Reading a nanobody interface through its substitutions

A phenylalanine on a beta strand is the landmark of this site on the target, a lipocalin-like domain-containing protein from Bacteroidales. All structures and outcomes here are computed, with a model's assessment of the interface deciding each verdict in place of an assay.

Target: MTAKRLFNTILATIALTTLASCEIETSDNGDFDGFWHLERVDTLATGGTLDLSKKRVFWGVQYKLISVRDVDKDKQHGYYLRFKQTSDKIVTHTPYKDNWHQDKGDNGGDHPIDDPKQLAPYGINNLEEEFVKEKLNGGQMILRSKTLRLKFKRF

Starting nanobody (VHH): EVQLVESGGGVVQPGRSLRLSCAASGFTFSDSALHWVRQAPGKGLEWIGNIFVFHLLMYNPSLKSLVTISRDDSTNTLYLQMNSLRAEDTAIYYCARTKHGFGSRRGNFDSWGKGTLVTVSS

Co-folded model of the target and the binder:
């Protein structure tokens, strides 16, 4: 074992140990991660608008889940949805009614839903819904489905 | 000054339950995301989950069936309920805060407690 080879082995070991001990992995969804205030919903077909700037409707994005919630109607419960993200799209799917976000507990935890109307207050009209990312950065997000344009500010 | 003080650790037998507490002061409790993080001997930090504004809960999927996070805004206290404890749950348990938003980077945690040790051993 040459001195250079031993040195490189030690450096590689230190680097791996440092990475493992210095990093917490909580989420990796880029700018989509975070807590988003739903400010406005535009209906594309009619040009109608719904101003939500004074309501407390939120999307919370962390890990593989979107949480949607209207704080003034139900401050402890809302819905969770799974999603897929590509460079230009978010596809929501597999919605659940929040029951303390548990697998076990009262009534068996979160429950699948099959009626998309329950999601409409949050700007989601289908059990599987595709959104084009029209804007997404550290402070603003604009998502467009087939029928709606959703405008958010980061909370 | 922000303070986070964990308590409730100790030695417990496998299969038992334990509830940890984190007393918080020096900030507006309801405006922050509060997290539980643990570190097993010789391992890196493992995020357990958080409770965010308005009782929004997120969990590490590998731990979701084992833990429950709650908060009491009247006493500014964060809780971690752990059930069916195993030897691999032996760790120092920390509570931590993010003041604004959250993401996948460690720098998002701006305040940490000193931790409480849980030892699961017969």
């Amino acid at each position: 074992m040459t001195a250079k080879r031993l040195f490189n082995t030690i450096l590689a070991t230190i680097a791996l140990t440092t990475l493992a001990s210095c990093e917490i992995e909580t989420s990796d969804n880029g700018d989509f991660d975070g807590f988003w205030h739903l400010e406005r919903v535009d209906t594309l077909a009619t040009g109608g608008t719904l101003d939500l700037s004074k309501k407390r409707v939120f999307w919370g994005v962390q890990y593989k889940l979107i949480s949607v919630r209207d704080v003034d109607k139900d401050k402890q419960h809302g819905y969770y949805l799974r999603f897929k993200q590509t460079s230009d799209k978010i596809v929501t799917h597999t919605p659940y009614k929040d029951n303390w976000h548990q697998d076990k507990g009262d009534n068996g935890g979160d429950h699948p839903i099959d009626d998309p109307k329950q999601l409409a207050p949050y700007g989601i009209n289908n059990l599987e819904e595709e959104f084009v990312k029209e804007k997404l950065n550290g402070g603003q997000m604009i998502l467009r489905s087939k029928t709606l344009r959703l405008k958010f500010k980061r909370f | 000054e922000v303070q986070l003080v964990e308590s409730g650790g100790g030695v417990v037998q496998p299969g038992r339950s334990l509830r940890l507490s984190c007393a918080a002061s020096g900030f507006t409790f309801s405006d922050s995301a509060l997290h539980w993080v643990r570190q097993a001997p010789g391992k890196g930090l493992e995020w357990i989950g958080n409770i965010f504004v308005f009782h929004l809960l997120m969990y590490n999927p590998s731990l979701k069936s084992l833990v429950t996070i709650s908060r009491d805004d009247s006493t500014n206290t964060l809780y971690l309920q752990m059930n069916s404890l195993r030897a691999e749950d032996t760790a120092i348990y920390y509570c931590a805060r993010t003041k604004h938003g959250f993401g996948s980077r460690r720098g998002n945690f701006d305040s940490w407690g000193k931790g409480t040790l849980v030892t699961v051993s017969s």

That phenylalanine is target Phe35. Numbering runs sequentially along each chain and follows no antibody convention. Each trial alters the binder and is compared with the template, the best design so far.

Trial 1. Binder Met58 lies in CDR2 and Arg106 in CDR3, and their contacts are unknown because the starting design cannot be placed reliably on the target. Does M58Q+R106Y tend to improve or spoil binding? Prediction: it tends to spoil it. The pose remains uncertain, and the effects of the two substitutions cannot be separated.

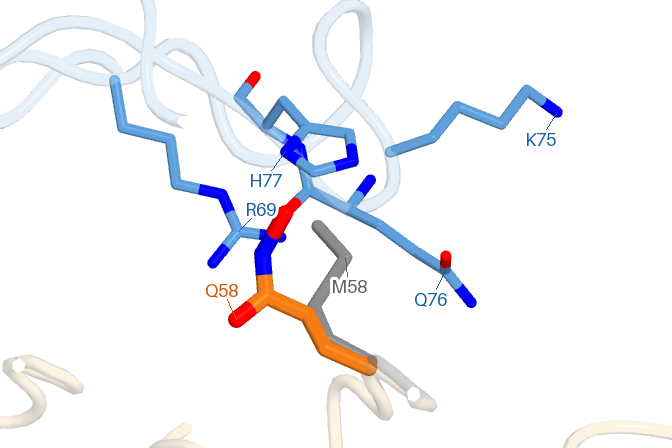
M58Q, with the old binder laid onto the new pose, showing the old side chain in gray, the new in orange, and target Arg69, Lys75, Gln76 and His77 in blue. The close-ups each come from a single predicted structure, whose polar contacts are dashed; the description keeps to bonds found in a majority of the models.

Trial 2. Binder Phe54, in CDR2, also has no established partners. How would you characterise the effect of F54S? Prediction: unfavorable, binding suffers. No dependable pose emerges, but trading an aromatic ring for a small polar group may remove useful hydrophobic surface.

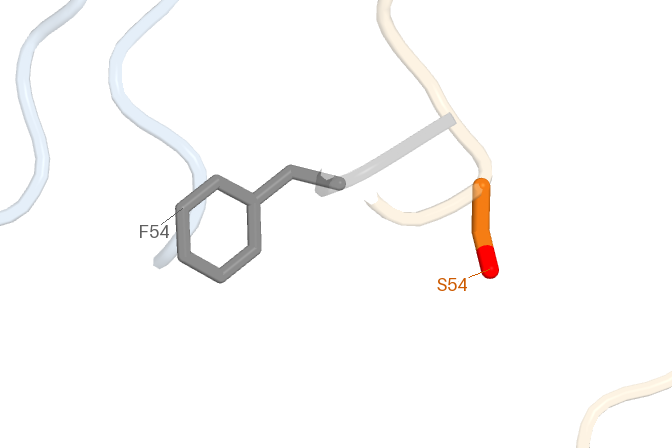
F54S, with the old binder laid onto the new pose and no target residue near enough to draw.

Trial 3. Leucine at the same position keeps the hydrophobic character without the ring. What is the binding verdict on F54L? Prediction: unfavorable, weaker binding. Contacts are again unresolved, though the result suggests that phenylalanine's size or flat shape matters too.

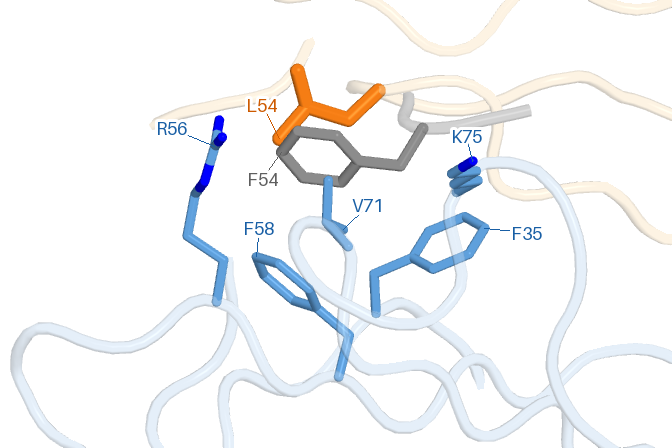
F54L with target Phe35, Arg56, Phe58, Val71 and Lys75.

Trial 4. Binder Gly103, in CDR3, has no side chain and no known contacts. Up, down or flat: where does G103R send binding? Prediction: down. Without a trustworthy pose, arginine's bulk, its charge and the loss of glycine's flexibility are all possible causes.

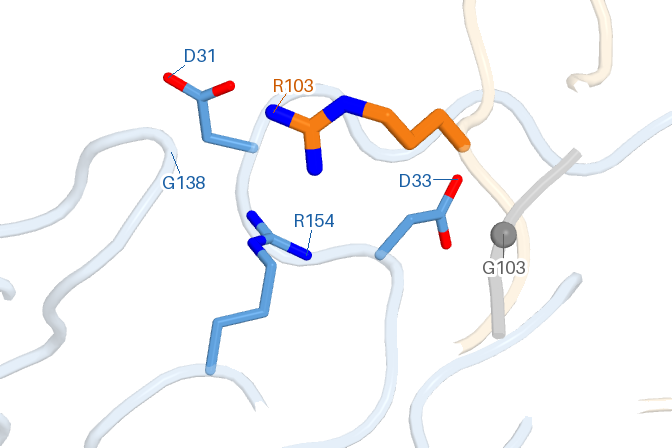
G103R with target Asp31, Asp33, Gly138 and Arg154.

Trial 5. Binder Phe54 and its CDR2 neighbor His55, both still unplaced, become a branched valine and an acidic glutamate. Would F54V+H55E disrupt binding? Prediction: yes, binding is disrupted. This agrees with the other replacements of Phe54, but the pose is unsettled and the glutamate could contribute.

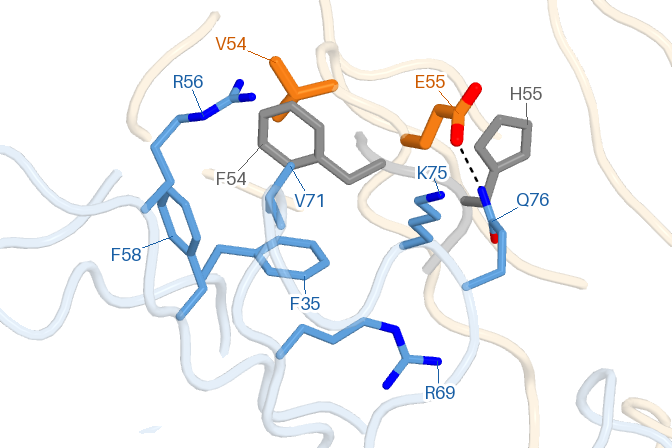
F54V+H55E with target Phe35, Arg56, Phe58, Arg69, Val71, Lys75 and Gln76.

Trial 6. Binder His55 grows to tryptophan while Met58 shrinks to threonine, with the partners of both still unknown. Is H55W+M58T likely to improve or spoil binding? Prediction: it is likely to spoil it. No reliable contacts explain why, and the starting design remains the template.

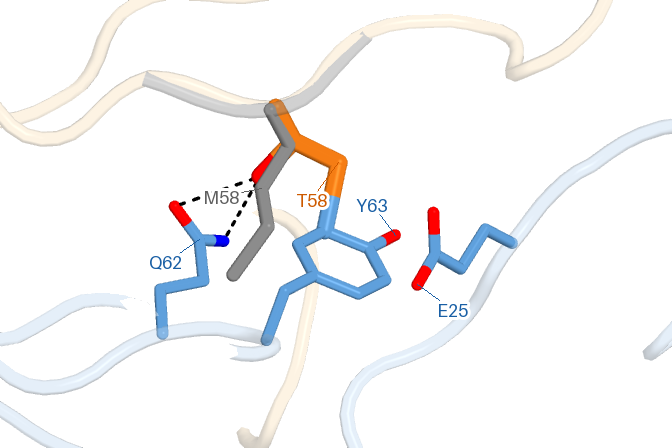
M58T, with the old binder laid onto the new pose, beside target Glu25, Gln62 and Tyr63.

Trial 7. Binder Leu56 is an aliphatic CDR2 residue with undetermined contacts. How would you describe the effect of L56F? Prediction: highly favorable, binding improves greatly. The complex now has a credible pose, in which Phe56 rests against target Phe35, Ser67 and Arg69. A broad ring probably covers these strand residues better than leucine, and it suits both aromatic and arginine neighbors. L56F enters the template.

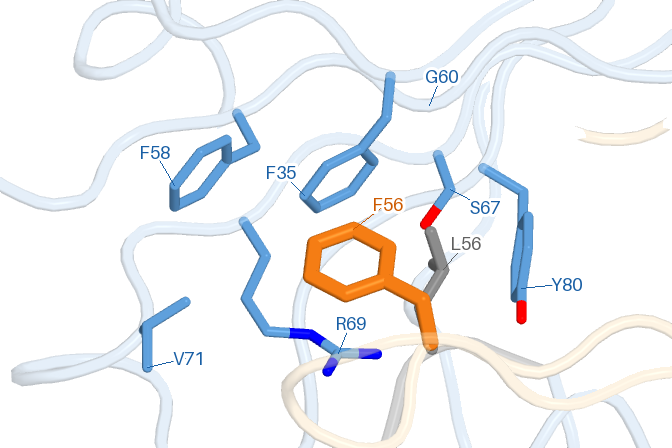
L56F with target Phe35, Phe58, Gly60, Ser67, Arg69, Val71 and Tyr80.

Trial 8. Binder His55 only grazes target Arg69, and His100 in CDR3 makes no lasting contact. What is the verdict on H55N+H100R? Prediction: favorable, stronger binding. Asn55 brushes target Arg69 and Gln76, Arg100 finds no steady partner, and binder Lys64 gains a backbone hydrogen bond to target Gln102. These contacts do not show which substitution helps, and both are carried forward.

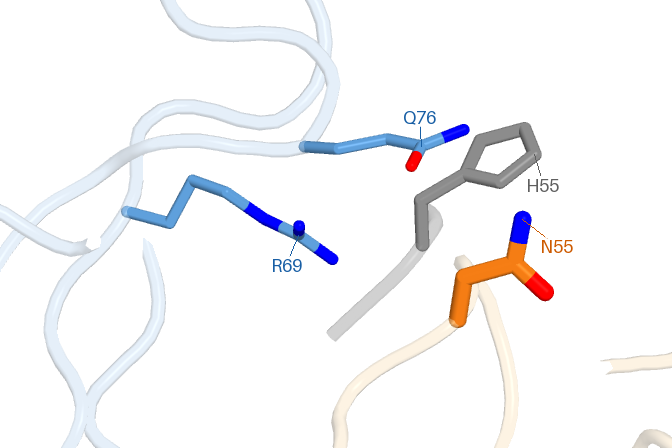
H55N with target Arg69 and Gln76.

Trial 9. In this template, binder Gly103 has no consistent contact with the target. Does G103S move binding up or down, or leave it flat? Prediction: flat. Ser103 meets target Asp33, while binder Phe54, Asn60 and Arg100 reach target Arg56, Tyr63 and Phe155, respectively. Binder Phe56 loses target Ser67. Added contacts need not mean a better interface, and the template keeps its glycine.

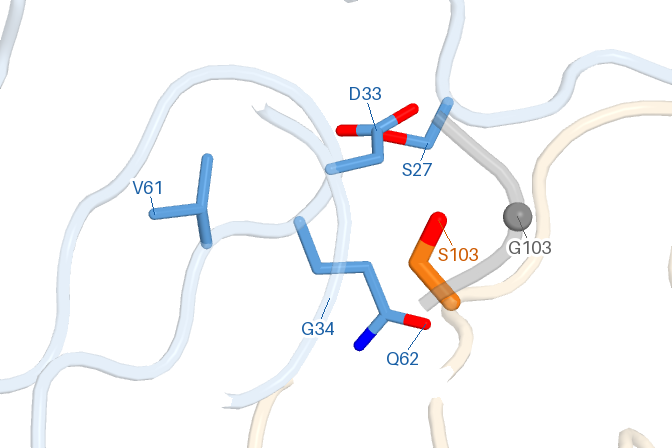
G103S with target Ser27, Asp33, Gly34, Val61 and Gln62.

Trial 10. Binder Met58 now lies against target Gln62, Leu65 and His101. Would M58K disrupt binding? Prediction: yes, severely. The binder no longer has a dependable pose. Lysine is long and flexible like methionine, so the likely problem is the cost of partly burying a charge beside the target's leucine. Met58 stays.

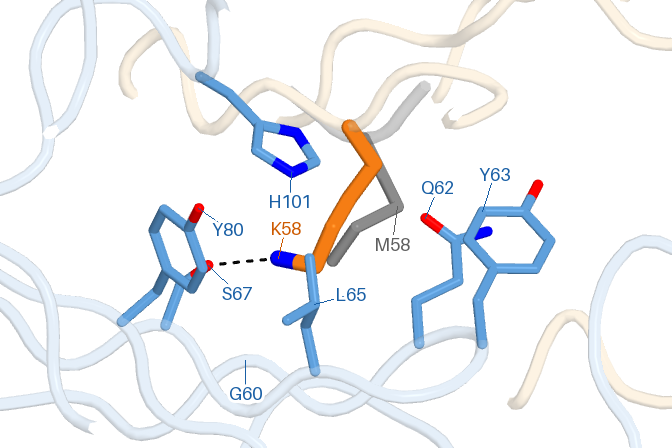
M58K with target Gly60, Gln62, Tyr63, Leu65, Ser67, Tyr80 and His101.

Trial 11. Binder Val53, in CDR2, touches target Phe35 and Phe155. Does V53P tend to improve or spoil binding? Prediction: it tends to improve it, by a wide margin. Pro53 keeps both partners, while binder Asp31, Asn50 and Phe52 gain contacts with target Phe155, Gln62 and Gly60, respectively. Proline restricts the backbone and may hold CDR2 in a shape that seats the surrounding residues better. V53P joins the template.

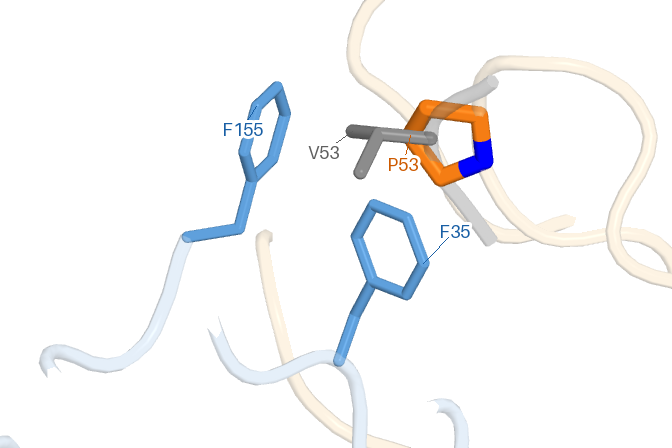
V53P with target Phe35 and Phe155.

Trial 12. Binder Gly103 now skims target Asp33, Gly34 and Gln62. How would you characterise G103L? Prediction: unfavorable, binding suffers. Leu103 reaches target Ile24 and makes a backbone hydrogen bond to target Gln62, but the pose shifts. Binder Arg100 lets go of target Phe155, and binder Gly101 loses its backbone hydrogen bond with target Phe35. Making room for leucine seems to pull CDR3 off these anchors.

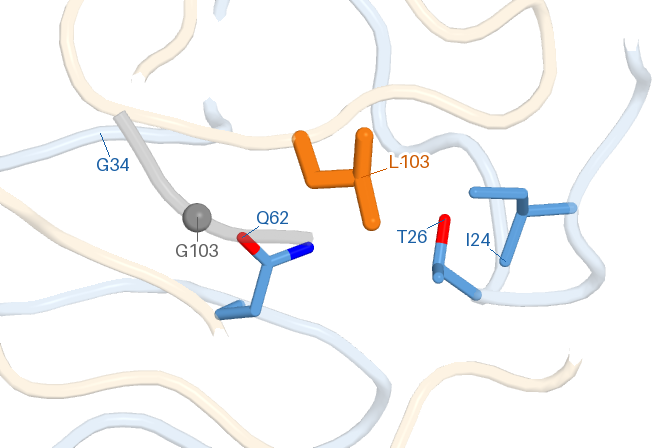
G103L with target Ile24, Thr26, Gly34 and Gln62.

Trial 13. The same lightly touching glycine now becomes an aromatic residue. What is the binding verdict on G103Y? Prediction: unfavorable, weaker binding. Tyr103 finds no stable partner and the binder moves. Its Gly101 loses hydrogen bonds to target Phe35 and Arg154, and its Phe102 leaves target Gly138. With serine tolerated and arginine, leucine and tyrosine all disfavored, size is the likeliest constraint.

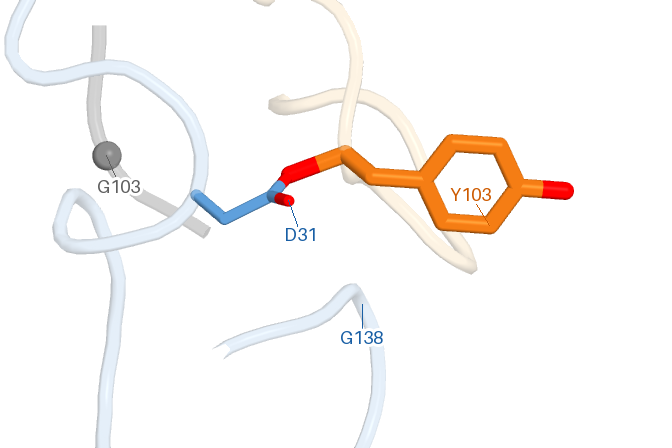
G103Y, with the old binder laid onto the new pose, beside target Asp31 and Gly138.

Trial 14. Binder Phe52, in CDR2, spreads across target Gly34, Phe35, Gly60, Val61 and Gln62. Up, down or flat: how does F52S affect binding? Prediction: sharply down. Ser52 holds none of these contacts. In the shifted pose, binder Asn50 and Asn55 form hydrogen bonds to target Gln62 and Arg69, but binder Asp31 and Phe56 lose target Phe155 and Val71. The target's glycines probably leave a shallow hollow that a ring fills and serine cannot.

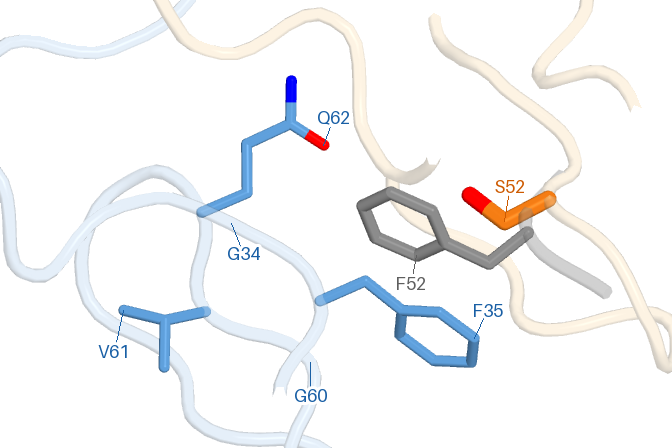
F52S with target Gly34, Phe35, Gly60, Val61 and Gln62.

Trial 15. Binder Ser104, in CDR3, hydrogen-bonds to target Gln62 through both backbone and side chain. Would S104R disrupt binding? Prediction: yes, binding is disrupted. Arg104 has no lasting partner, and as the pose changes, binder Lys64 and Arg100 lose their packing against target His101 and Phe155. The bond from binder Gly101 to target Phe35 also goes. Arginine is probably too long to reproduce serine's close polar fit.

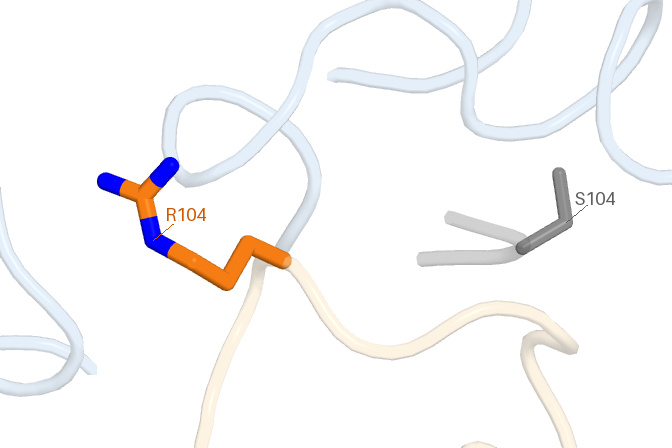
S104R, with the old binder laid onto the new pose and no target residue near enough to draw.

The best design overall is the template from trial 11, carrying V53P+H55N+L56F+H100R. It is predicted to bind far better than the start, with a confidently modelled interface.

Final nanobody: EVQLVESGGGVVQPGRSLRLSCAASGFTFSDSALHWVRQAPGKGLEWIGNIFPFNFLMYNPSLKSLVTISRDDSTNTLYLQMNSLRAEDTAIYYCARTKRGFGSRRGNFDSWGKGTLVTVSS

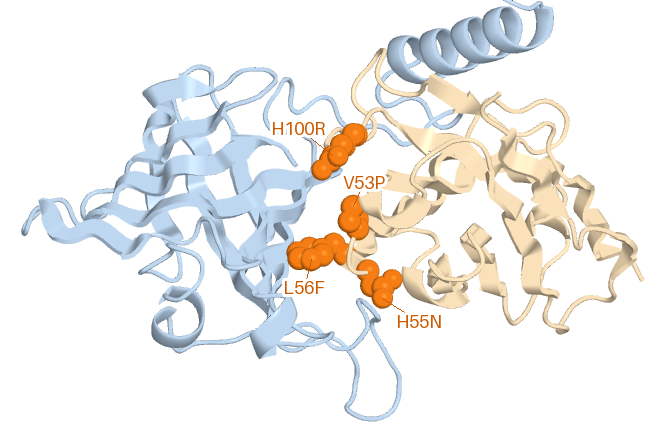
The whole final complex, with the target pale blue, the binder pale orange and the side chains that differ from the start as orange spheres.

What does this target want from a binder? The predictions favor an aromatic, hydrophobic CDR2 over the target's strands. Binder Phe52, Phe54 and Phe56 gather around target Phe35, and the latter two also cover target Phe58 and Val71. Proline is preferred to valine at binder position 53, and the uncharged Met58 lies along target Gln62, Leu65, Ile66, Ser67 and Tyr80.

Around that core, the predictions favor precise polar contacts. Binder Gly101 pairs with the backbone of target Phe35, the small Ser104 bonds to target Gln62, and Arg100 bonds to the backbone of target Phe155, although that arginine is never tested alone. Modelled salt bridges, also not tested individually, join binder Lys64 to target Asp103 and Asp110, and binder Arg105 to target Asp31.

On the binder, the predictions argue against removing the rings at 52 or 54, placing lysine at 58, or putting bulky residues at 103 or 104, where they appear to displace CDR3 from its backbone hydrogen bonds.